The binder covers a patch of the target where several strands meet neighbouring loops. The strands present a tryptophan and aliphatic side chains among charged and polar ones, while one loop offers a nonpolar run of proline and alanine. The target is a YokE-like PH domain-containing protein from Micromonosporaceae, and the binder is a 119-residue nanobody (VHH).

Target sequence: MDVFSRTFLPATSEAGLAIPVVSRHMPVLRRCVTPEETTVLVTRCQRPATPMAGAFLLLLTNRRLVISREGRLLRRAQLHLSAPLRELTNVIWISDERAPAIELAVTGVDGIRERFWIPLPDQFRVRHVDALLSHAFRPRTGEATPYYPAPRSARGRTSTRTLAPT

Starting nanobody: QVQLQESGGGLVQAGGSLRLSCAASGTTISTYIMGWYRQAPGKQREWVAGITPHGWTDYADFVKGRFTISRDNAKNTVFLQMNSLKPEDTAVYYCNRILPGGYESPGPWGKGTQVTVSS

The predicted pose of the binder on its target:
Amino acid sequence: MDVFSRTFLPATSEAGLAIPVVSRHMPVLRRCVTPEETTVLVTRCQRPATPMAGAFLLLLTNRRLVISREGRLLRRAQLHLSAPLRELTNVIWISDERAPAIELAVTGVDGIRERFWIPLPDQFRVRHVDALLSHAFRPRTGEATPYYPAPRSARGRTSTRTLAPT
Amino acid sequence: QVQLQESGGGLVQAGGSLRLSCAASGTTISTYIMGWYRQAPGKQREWVAGITPHGWTDYADFVKGRFTISRDNAKNTVFLQMNSLKPEDTAVYYCNRILPGGYESPGPWGKGTQVTVSS
Repeated sequence: MDVFSRTFLPATSEAGLAIPVVSRHMPVLRRCVTPEETTVLVTRCQRPATPMAGAFLLLLTNRRLVISREGRLLRRAQLHLSAPLRELTNVIWISDERAPAIELAVTGVDGIRERFWIPLPDQFRVRHVDALLSHAFRPRTGEATPYYPAPRSARGRTSTRTLAPT
Repeated sequence: QVQLQESGGGLVQAGGSLRLSCAASGTTISTYIMGWYRQAPGKQREWVAGITPHGWTDYADFVKGRFTISRDNAKNTVFLQMNSLKPEDTAVYYCNRILPGGYESPGPWGKGTQVTVSS
């Protein structure tokens, strides 16, 4: 079993993803990753502020972010986004332990701003996912820490991507 | 028991502005995705705008650039600033939470606030 499969399957269990959901999304997710990639996070997500939501699955590996969405009639999932982490800019997330949820925004090389709502079961899972995002989007060794401004009205618990004044 | 009170509607000339308010009681809405909806006579209720707990917004195409949703979590209140109003904006306006998954909440609904835009 390759590194991806060995790390992905436990991650789906940790996220509480049902076997049918995993089965519908696995084929499209597997096509986006190499056998050597390590799964950092897999979780459900959705569009943040519209009732016209499709259900999404978010896969974060050590190399890329992949978003797949439920197909019509709950058939095979369709690819929505696949991008290497190094190609994502203006990465912002806001953790809310009371919701509990994380809001995530990224910009791809096409300039399109993608925003997601990540509902989570409790405050402990919020803290865990926040730590995973902080690690995955950490600055590369020897580079200055980039600043990613958070929305003013939504300032909550943020990662190291938002520098706090001393 | 959750209650939603919409206010701020009225009669306004085309091109005018109104500011709607939605005060919630019986629950704290600061952790909910909130939305504004409208319903004209004989039509289905339709989504107008939404706002996340931390202020990320989205809008239906027919109101983009004219309407602004906002929230004041300390006041447990959501607002809709409506500018450049058109006669087709005439409807009863409602607020409600948007459930995780983006599905419209089945209720409870308030009485709404009537907006009437004259030519």

Residues are numbered sequentially along each chain, not by an antibody scheme. All structures and binding changes here are computed, not measured. Each design makes one replacement in the best design so far and is compared with it.

## Design 1: T31E

Replacing the binder's T31 with glutamate makes predicted affinity fall sharply. This CDR1 threonine rests against the target's R98, and with glutamate the model finds no reliable way to dock the binder. A salt bridge to the arginine looks tempting, but the target's D96 is also nearby and may repel the longer, acidic side chain.

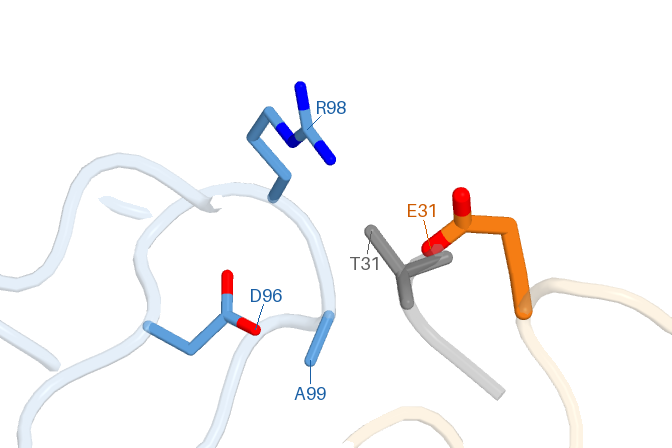
T31E near the target's D96, R98 and A99, with the old side chain gray, the new one orange and target residues blue. Only one of the repeated predictions is pictured each time, with dashes for its possible hydrogen bonds; the description keeps to bonds found in a majority of the models.

## Design 2: H54M

With H54M in CDR2, the modelled interaction gets much weaker. The histidine touches the target's I94, D96, E103 and A154, and its backbone hydrogen-bonds to E103. The methionine variant has no dependable placement. A polar ring probably suits the neighbouring carboxylates better than a flexible, nonpolar chain does.

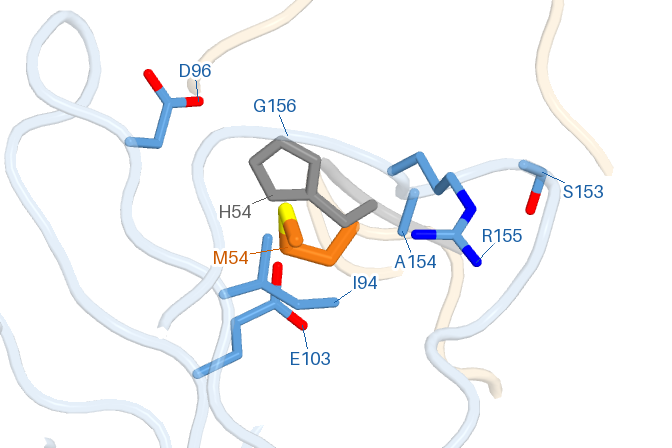
H54M laid onto the earlier design's pose, with the target's I94, D96, E103 and A154.

## Design 3: Y103W

Y103W in CDR3 leaves predicted affinity about the same. The binder's tyrosine only grazes the target's P51, and the tryptophan makes no consistent contact. A larger ring seems to add little at the fringe of the interface, and the starting design is kept.

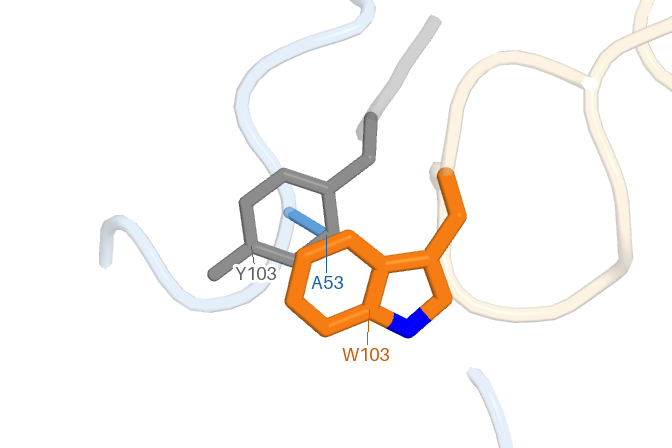
Y103W near the target's A53, with the old binder laid onto the new pose.

## Design 4: T52V

The T52V design is far less likely to bind, by the model. The binder's T52, in CDR2, lies against the target's P48 and E103 and hydrogen-bonds to the glutamate. With valine, the binding geometry becomes uncertain. Valine has nearly the shape of threonine but carries a methyl in place of the hydroxyl, so the lost hydrogen bond is the likely cause.

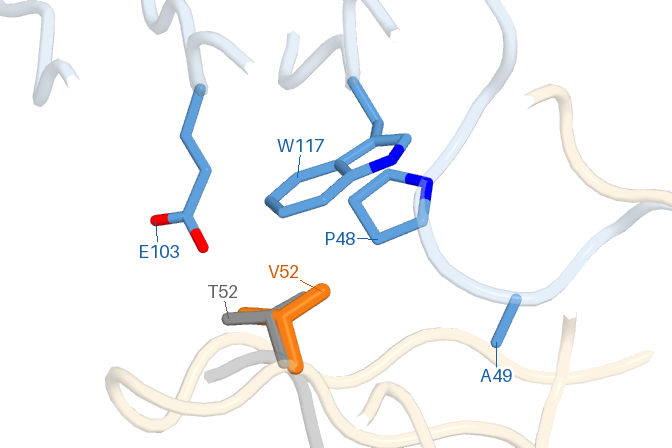
T52V with the target's P48, A49, E103 and W117.

## Design 5: W56R

W56R comes out far behind in the prediction. This CDR2 tryptophan spreads across the target's strands, touching I94, E103, L104, A105 and R115. The arginine variant cannot be placed with confidence. Arginine could in principle pair with E103, but it gives up a broad, flat surface and may bring positive charge too close to R115.

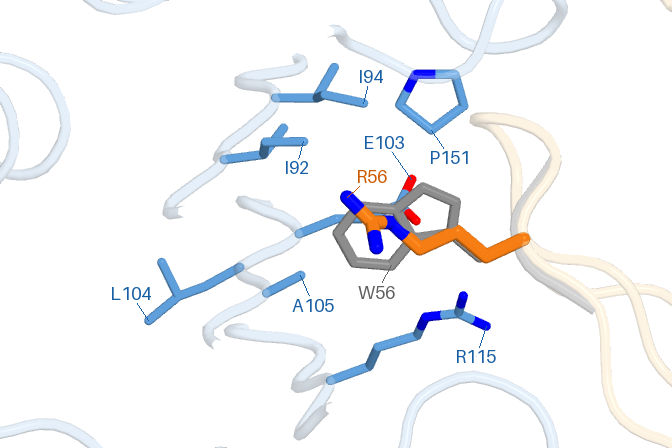
W56R laid onto the earlier design's pose, with the target's I94, E103, L104, A105 and R115.

## Design 6: P53D

Predicted affinity drops steeply with P53D. The ring of this CDR2 proline sits against the target's W117, whereas the aspartate variant settles into no clear arrangement. Proline both supplies a compact nonpolar surface and restricts the loop backbone, and losing either could matter. The target's nearby D96 and E103 may also disfavor an acid.

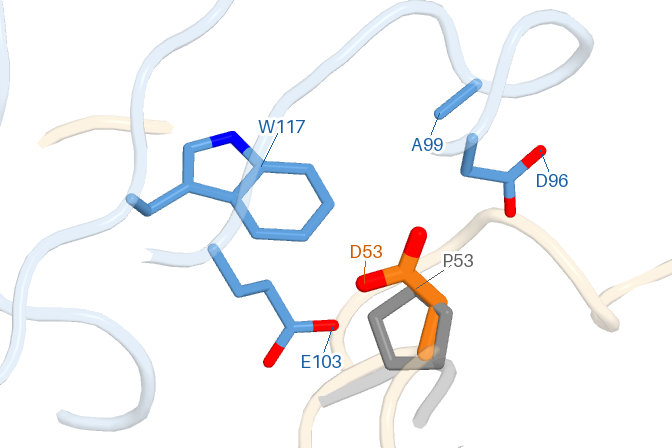
P53D laid onto the earlier design's pose, with the target's D96, A99, E103 and W117.

## Design 7: I33M

The modelled interaction gets stronger with I33M in CDR1. Isoleucine touches the target's A49 and W117, while methionine keeps W117 and reaches P48 in place of A49. Elsewhere, the binder's P100 meets the target's P119, and its H54 loses contact with D96. A longer, unbranched side chain plausibly fits better between the proline and tryptophan rings. This becomes the best design so far.

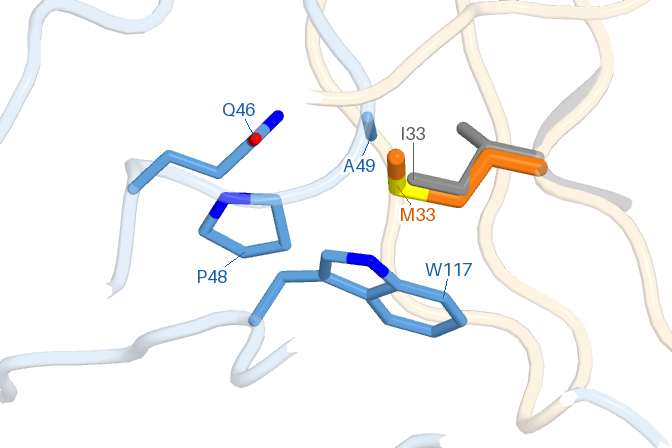
I33M with the target's Q46, P48, A49 and W117.

## Design 8: P53M

P53M makes binding much less likely, by the model. Methionine still touches the target's W117, but the surrounding contacts shift. The binder's M33 moves from P48 to A49, its T31 leaves R98, and its H54 loses the backbone hydrogen bond to E103. New hydrogen bonds, from binder W47 to the A49 backbone and from H54 to D96, do not compensate. Nonpolar contact alone seems insufficient, which suggests that proline also holds CDR2 in shape.

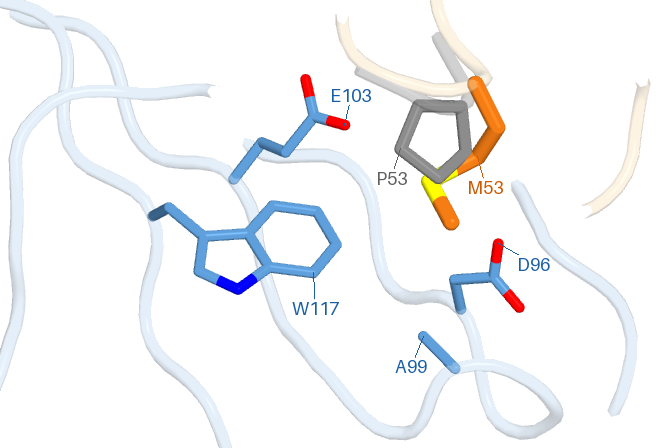
P53M with the target's D96, A99, E103 and W117.

## Design 9: H54P

For H54P, the prediction is a large fall in affinity. In the best design so far, the binder's H54 touches the target's I94 and makes a backbone hydrogen bond to E103. Proline leaves the docking unresolved. Like methionine, it removes the polar ring, and it also lacks the backbone NH that may serve as the donor to E103.

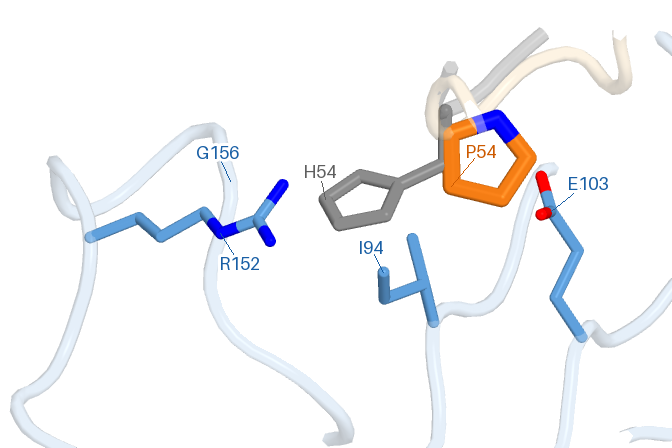
H54P laid onto the earlier design's pose, with the target's I94, E103, R152 and G156.

## Design 10: G101T

G101T in CDR3 comes out behind in the prediction. The glycine backbone hydrogen-bonds to the target's Q46, but threonine loses that bond and only brushes Q46. The design falls back even though binder W47 gains a hydrogen bond to the A49 backbone, and binder H54 gains one to E103 along with contact to D96. Branching so near the backbone may disturb the local loop geometry.

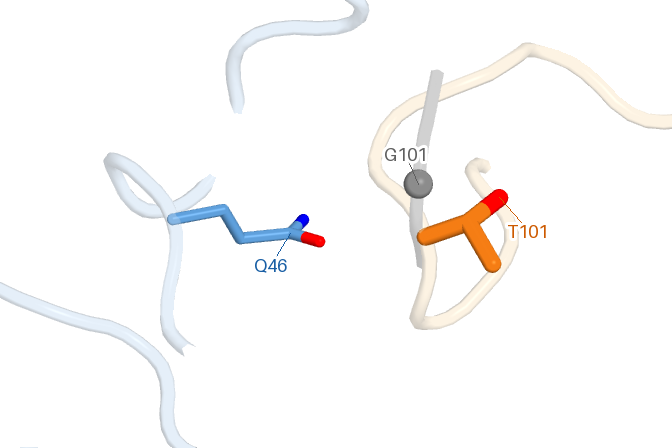
G101T beside the target's Q46.

## Design 11: M33S

The M33S replacement greatly weakens the modelled interaction. The binder's methionine spans the target's P48 and W117, and with serine no convincing complex emerges. A short, polar side chain probably leaves empty the nonpolar space that isoleucine and methionine can both occupy.

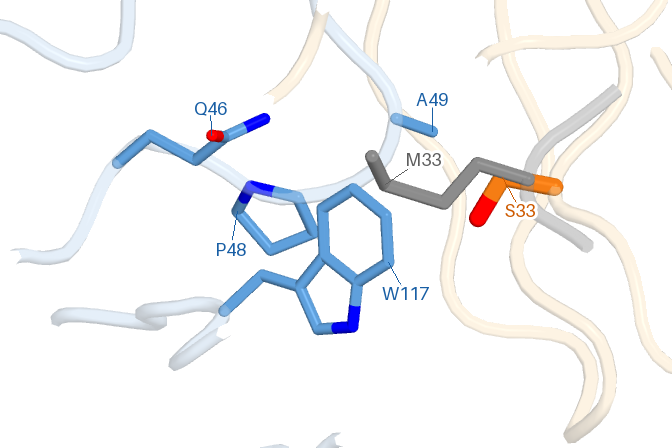
M33S with the target's Q46, P48, A49 and W117.

## Design 12: P53N

With P53N, the design is again much less likely to bind, by the model. Asparagine replaces the binder's proline next to the target's W117, and the predicted placement becomes unreliable. Acidic, nonpolar and neutral polar replacements all fare badly here, so charge cannot be the whole explanation. The simplest reading is that the proline ring itself matters.

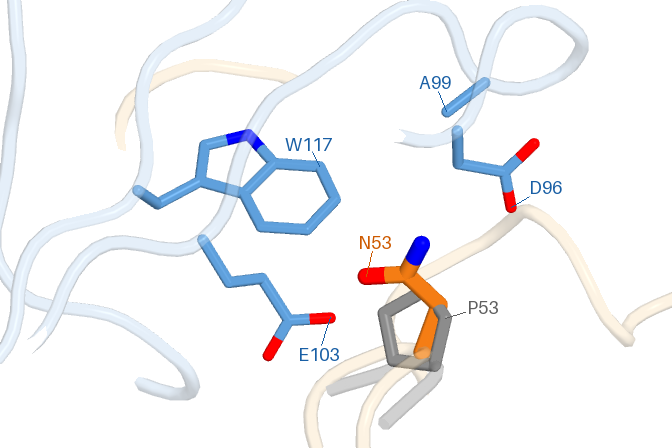
P53N laid onto the earlier design's pose, with the target's D96, A99, E103 and W117.

## Design 13: G101Y

Predicted affinity rises with G101Y. Tyrosine keeps the backbone hydrogen bond to the target's Q46 and adds contact with its G54 and A55. The binder's Y37 now touches P51 and its H54 touches E103, while its I98 leaves the target's T50. Unlike threonine, tyrosine carries its bulk further from the backbone, which may let it cover new surface without straining the loop. Y101 is carried forward with M33.

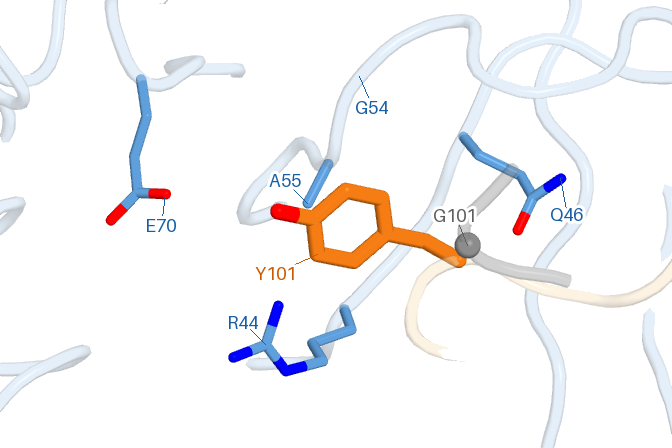
G101Y with the target's R44, Q46, G54, A55 and E70.

## Design 14: G50K

G50K lands far behind in the prediction. The binder's G50, in CDR2, makes only marginal contact with the target's A49, yet lysine leaves the model unable to settle on a complex. Even a glycine with little contact can matter by leaving room. A long, charged side chain probably crowds the target loop around P48 and A49.

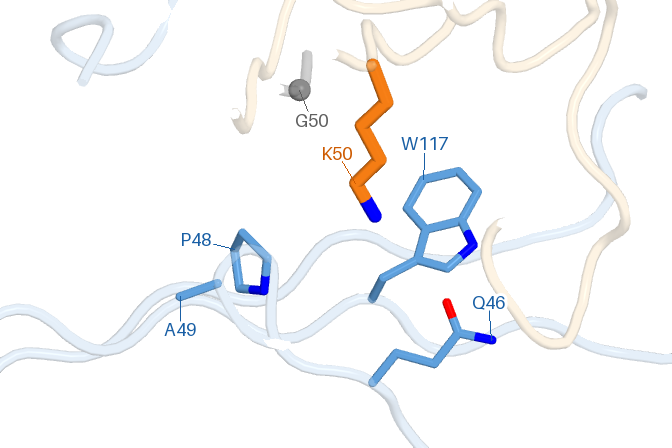
G50K with the target's Q46, P48, A49 and W117.

## Design 15: M33Y

The modelled interaction is much weaker after M33Y. Tyrosine touches the target's A49 instead of P48, stays against W117 and even hydrogen-bonds to it. However, the binder's T52 loses contact with A49, and its P53 loses W117. The rigid ring appears to push CDR2 out of place, at a cost the new hydrogen bond does not repay.

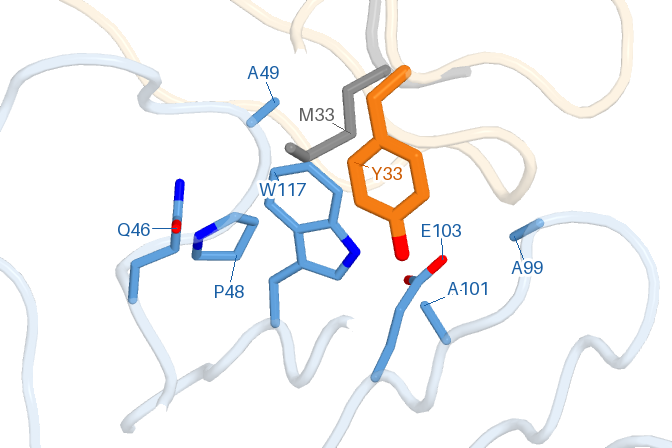
M33Y with the target's P48, A49, E103 and W117.

## Design 16: P106D

P106D in CDR3 raises predicted affinity. Neither proline nor aspartate makes lasting contact with the target. Elsewhere, the binder's Y101 gains contact with the target's R44 and a hydrogen bond to its backbone, binder D58 meets A49, and binder Y37 leaves P51. Removing the proline may let CDR3 settle differently, but the contacts do not establish the cause. D106 joins M33 and Y101 in the best design so far.

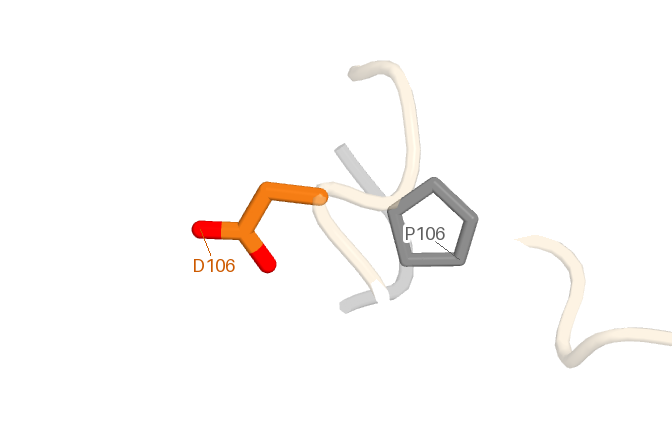
P106D with the old binder laid onto the new pose, and no target residue close enough to draw.

## Design 17: M33I

Restoring isoleucine with M33I lowers predicted affinity. The side chain keeps the target's W117 but trades P48 for A49. The binder's D58 gains a hydrogen bond to the A49 backbone, while its T52 loses contact with A49. Methionine thus keeps its advantage after the CDR3 replacements, consistent with its reach to P48 being useful.

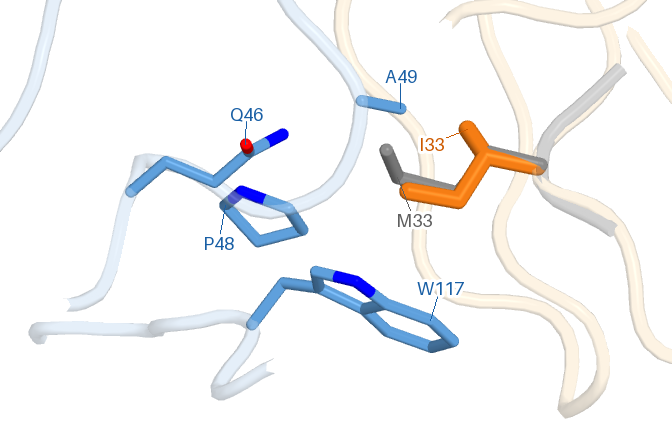
M33I with the target's Q46, P48, A49 and W117.

## Design 18: M33F

M33F is far less likely to bind, by the model. With phenylalanine in place of the binder methionine that bridges the target's P48 and W117, no trustworthy arrangement is found. Since tyrosine also does poorly, the trouble probably lies in the bulk and rigidity of an aromatic ring rather than in the tyrosine hydroxyl.

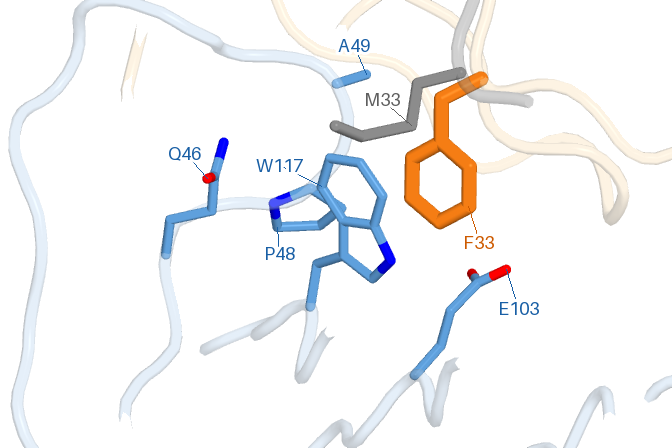
M33F with the target's P48, A49, E103 and W117.

## The resulting nanobody

The overall best is design 16, which carries I33M, G101Y and P106D. It comes out far ahead of the starting nanobody in the prediction, and its interface is modelled with confidence.

Final sequence: QVQLQESGGGLVQAGGSLRLSCAASGTTISTYMMGWYRQAPGKQREWVAGITPHGWTDYADFVKGRFTISRDNAKNTVFLQMNSLKPEDTAVYYCNRILPYGYESDGPWGKGTQVTVSS

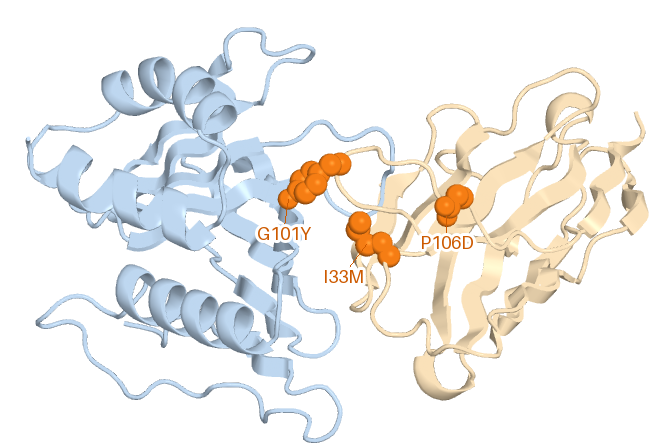
The whole final complex, with the target pale blue, the binder pale orange and the side chains that differ from the start as orange spheres.

## What this target wants from a binder

The predictions favor an intact CDR2 against the target's strands. Binder T52 and H54 supply hydrogen bonds to the target's E103, P53 provides a compact ring against W117, and W56 lays a broad aromatic face over E103, L104, A105 and R115. Binder G50 appears to leave room for the target loop from P48 to M52, which the binder's W47, D58 and I98 help cover.

In CDR1, the model prefers a flexible, unbranched, nonpolar side chain at position 33, with methionine bridging the target's P48 and W117. Isoleucine is second best, while serine and the aromatic rings tried do far worse. Beside the target's R98, binder position 31 does much better with threonine than with glutamate.

In CDR3, tyrosine is favored at position 101, where it keeps the backbone hydrogen bond to the target's Q46, touches A55 and P119, and hydrogen-bonds to the backbone of R44 and C45. Aspartate at binder position 106 seems to help indirectly, and tryptophan at 103 makes little difference.

The predictions argue against adding charge at binder positions 31, 50, 53 or 56, removing the polar groups that face the target's E103, replacing P53, or placing threonine at 101. A new contact is expected to help only when the contacts that anchor the binder survive it.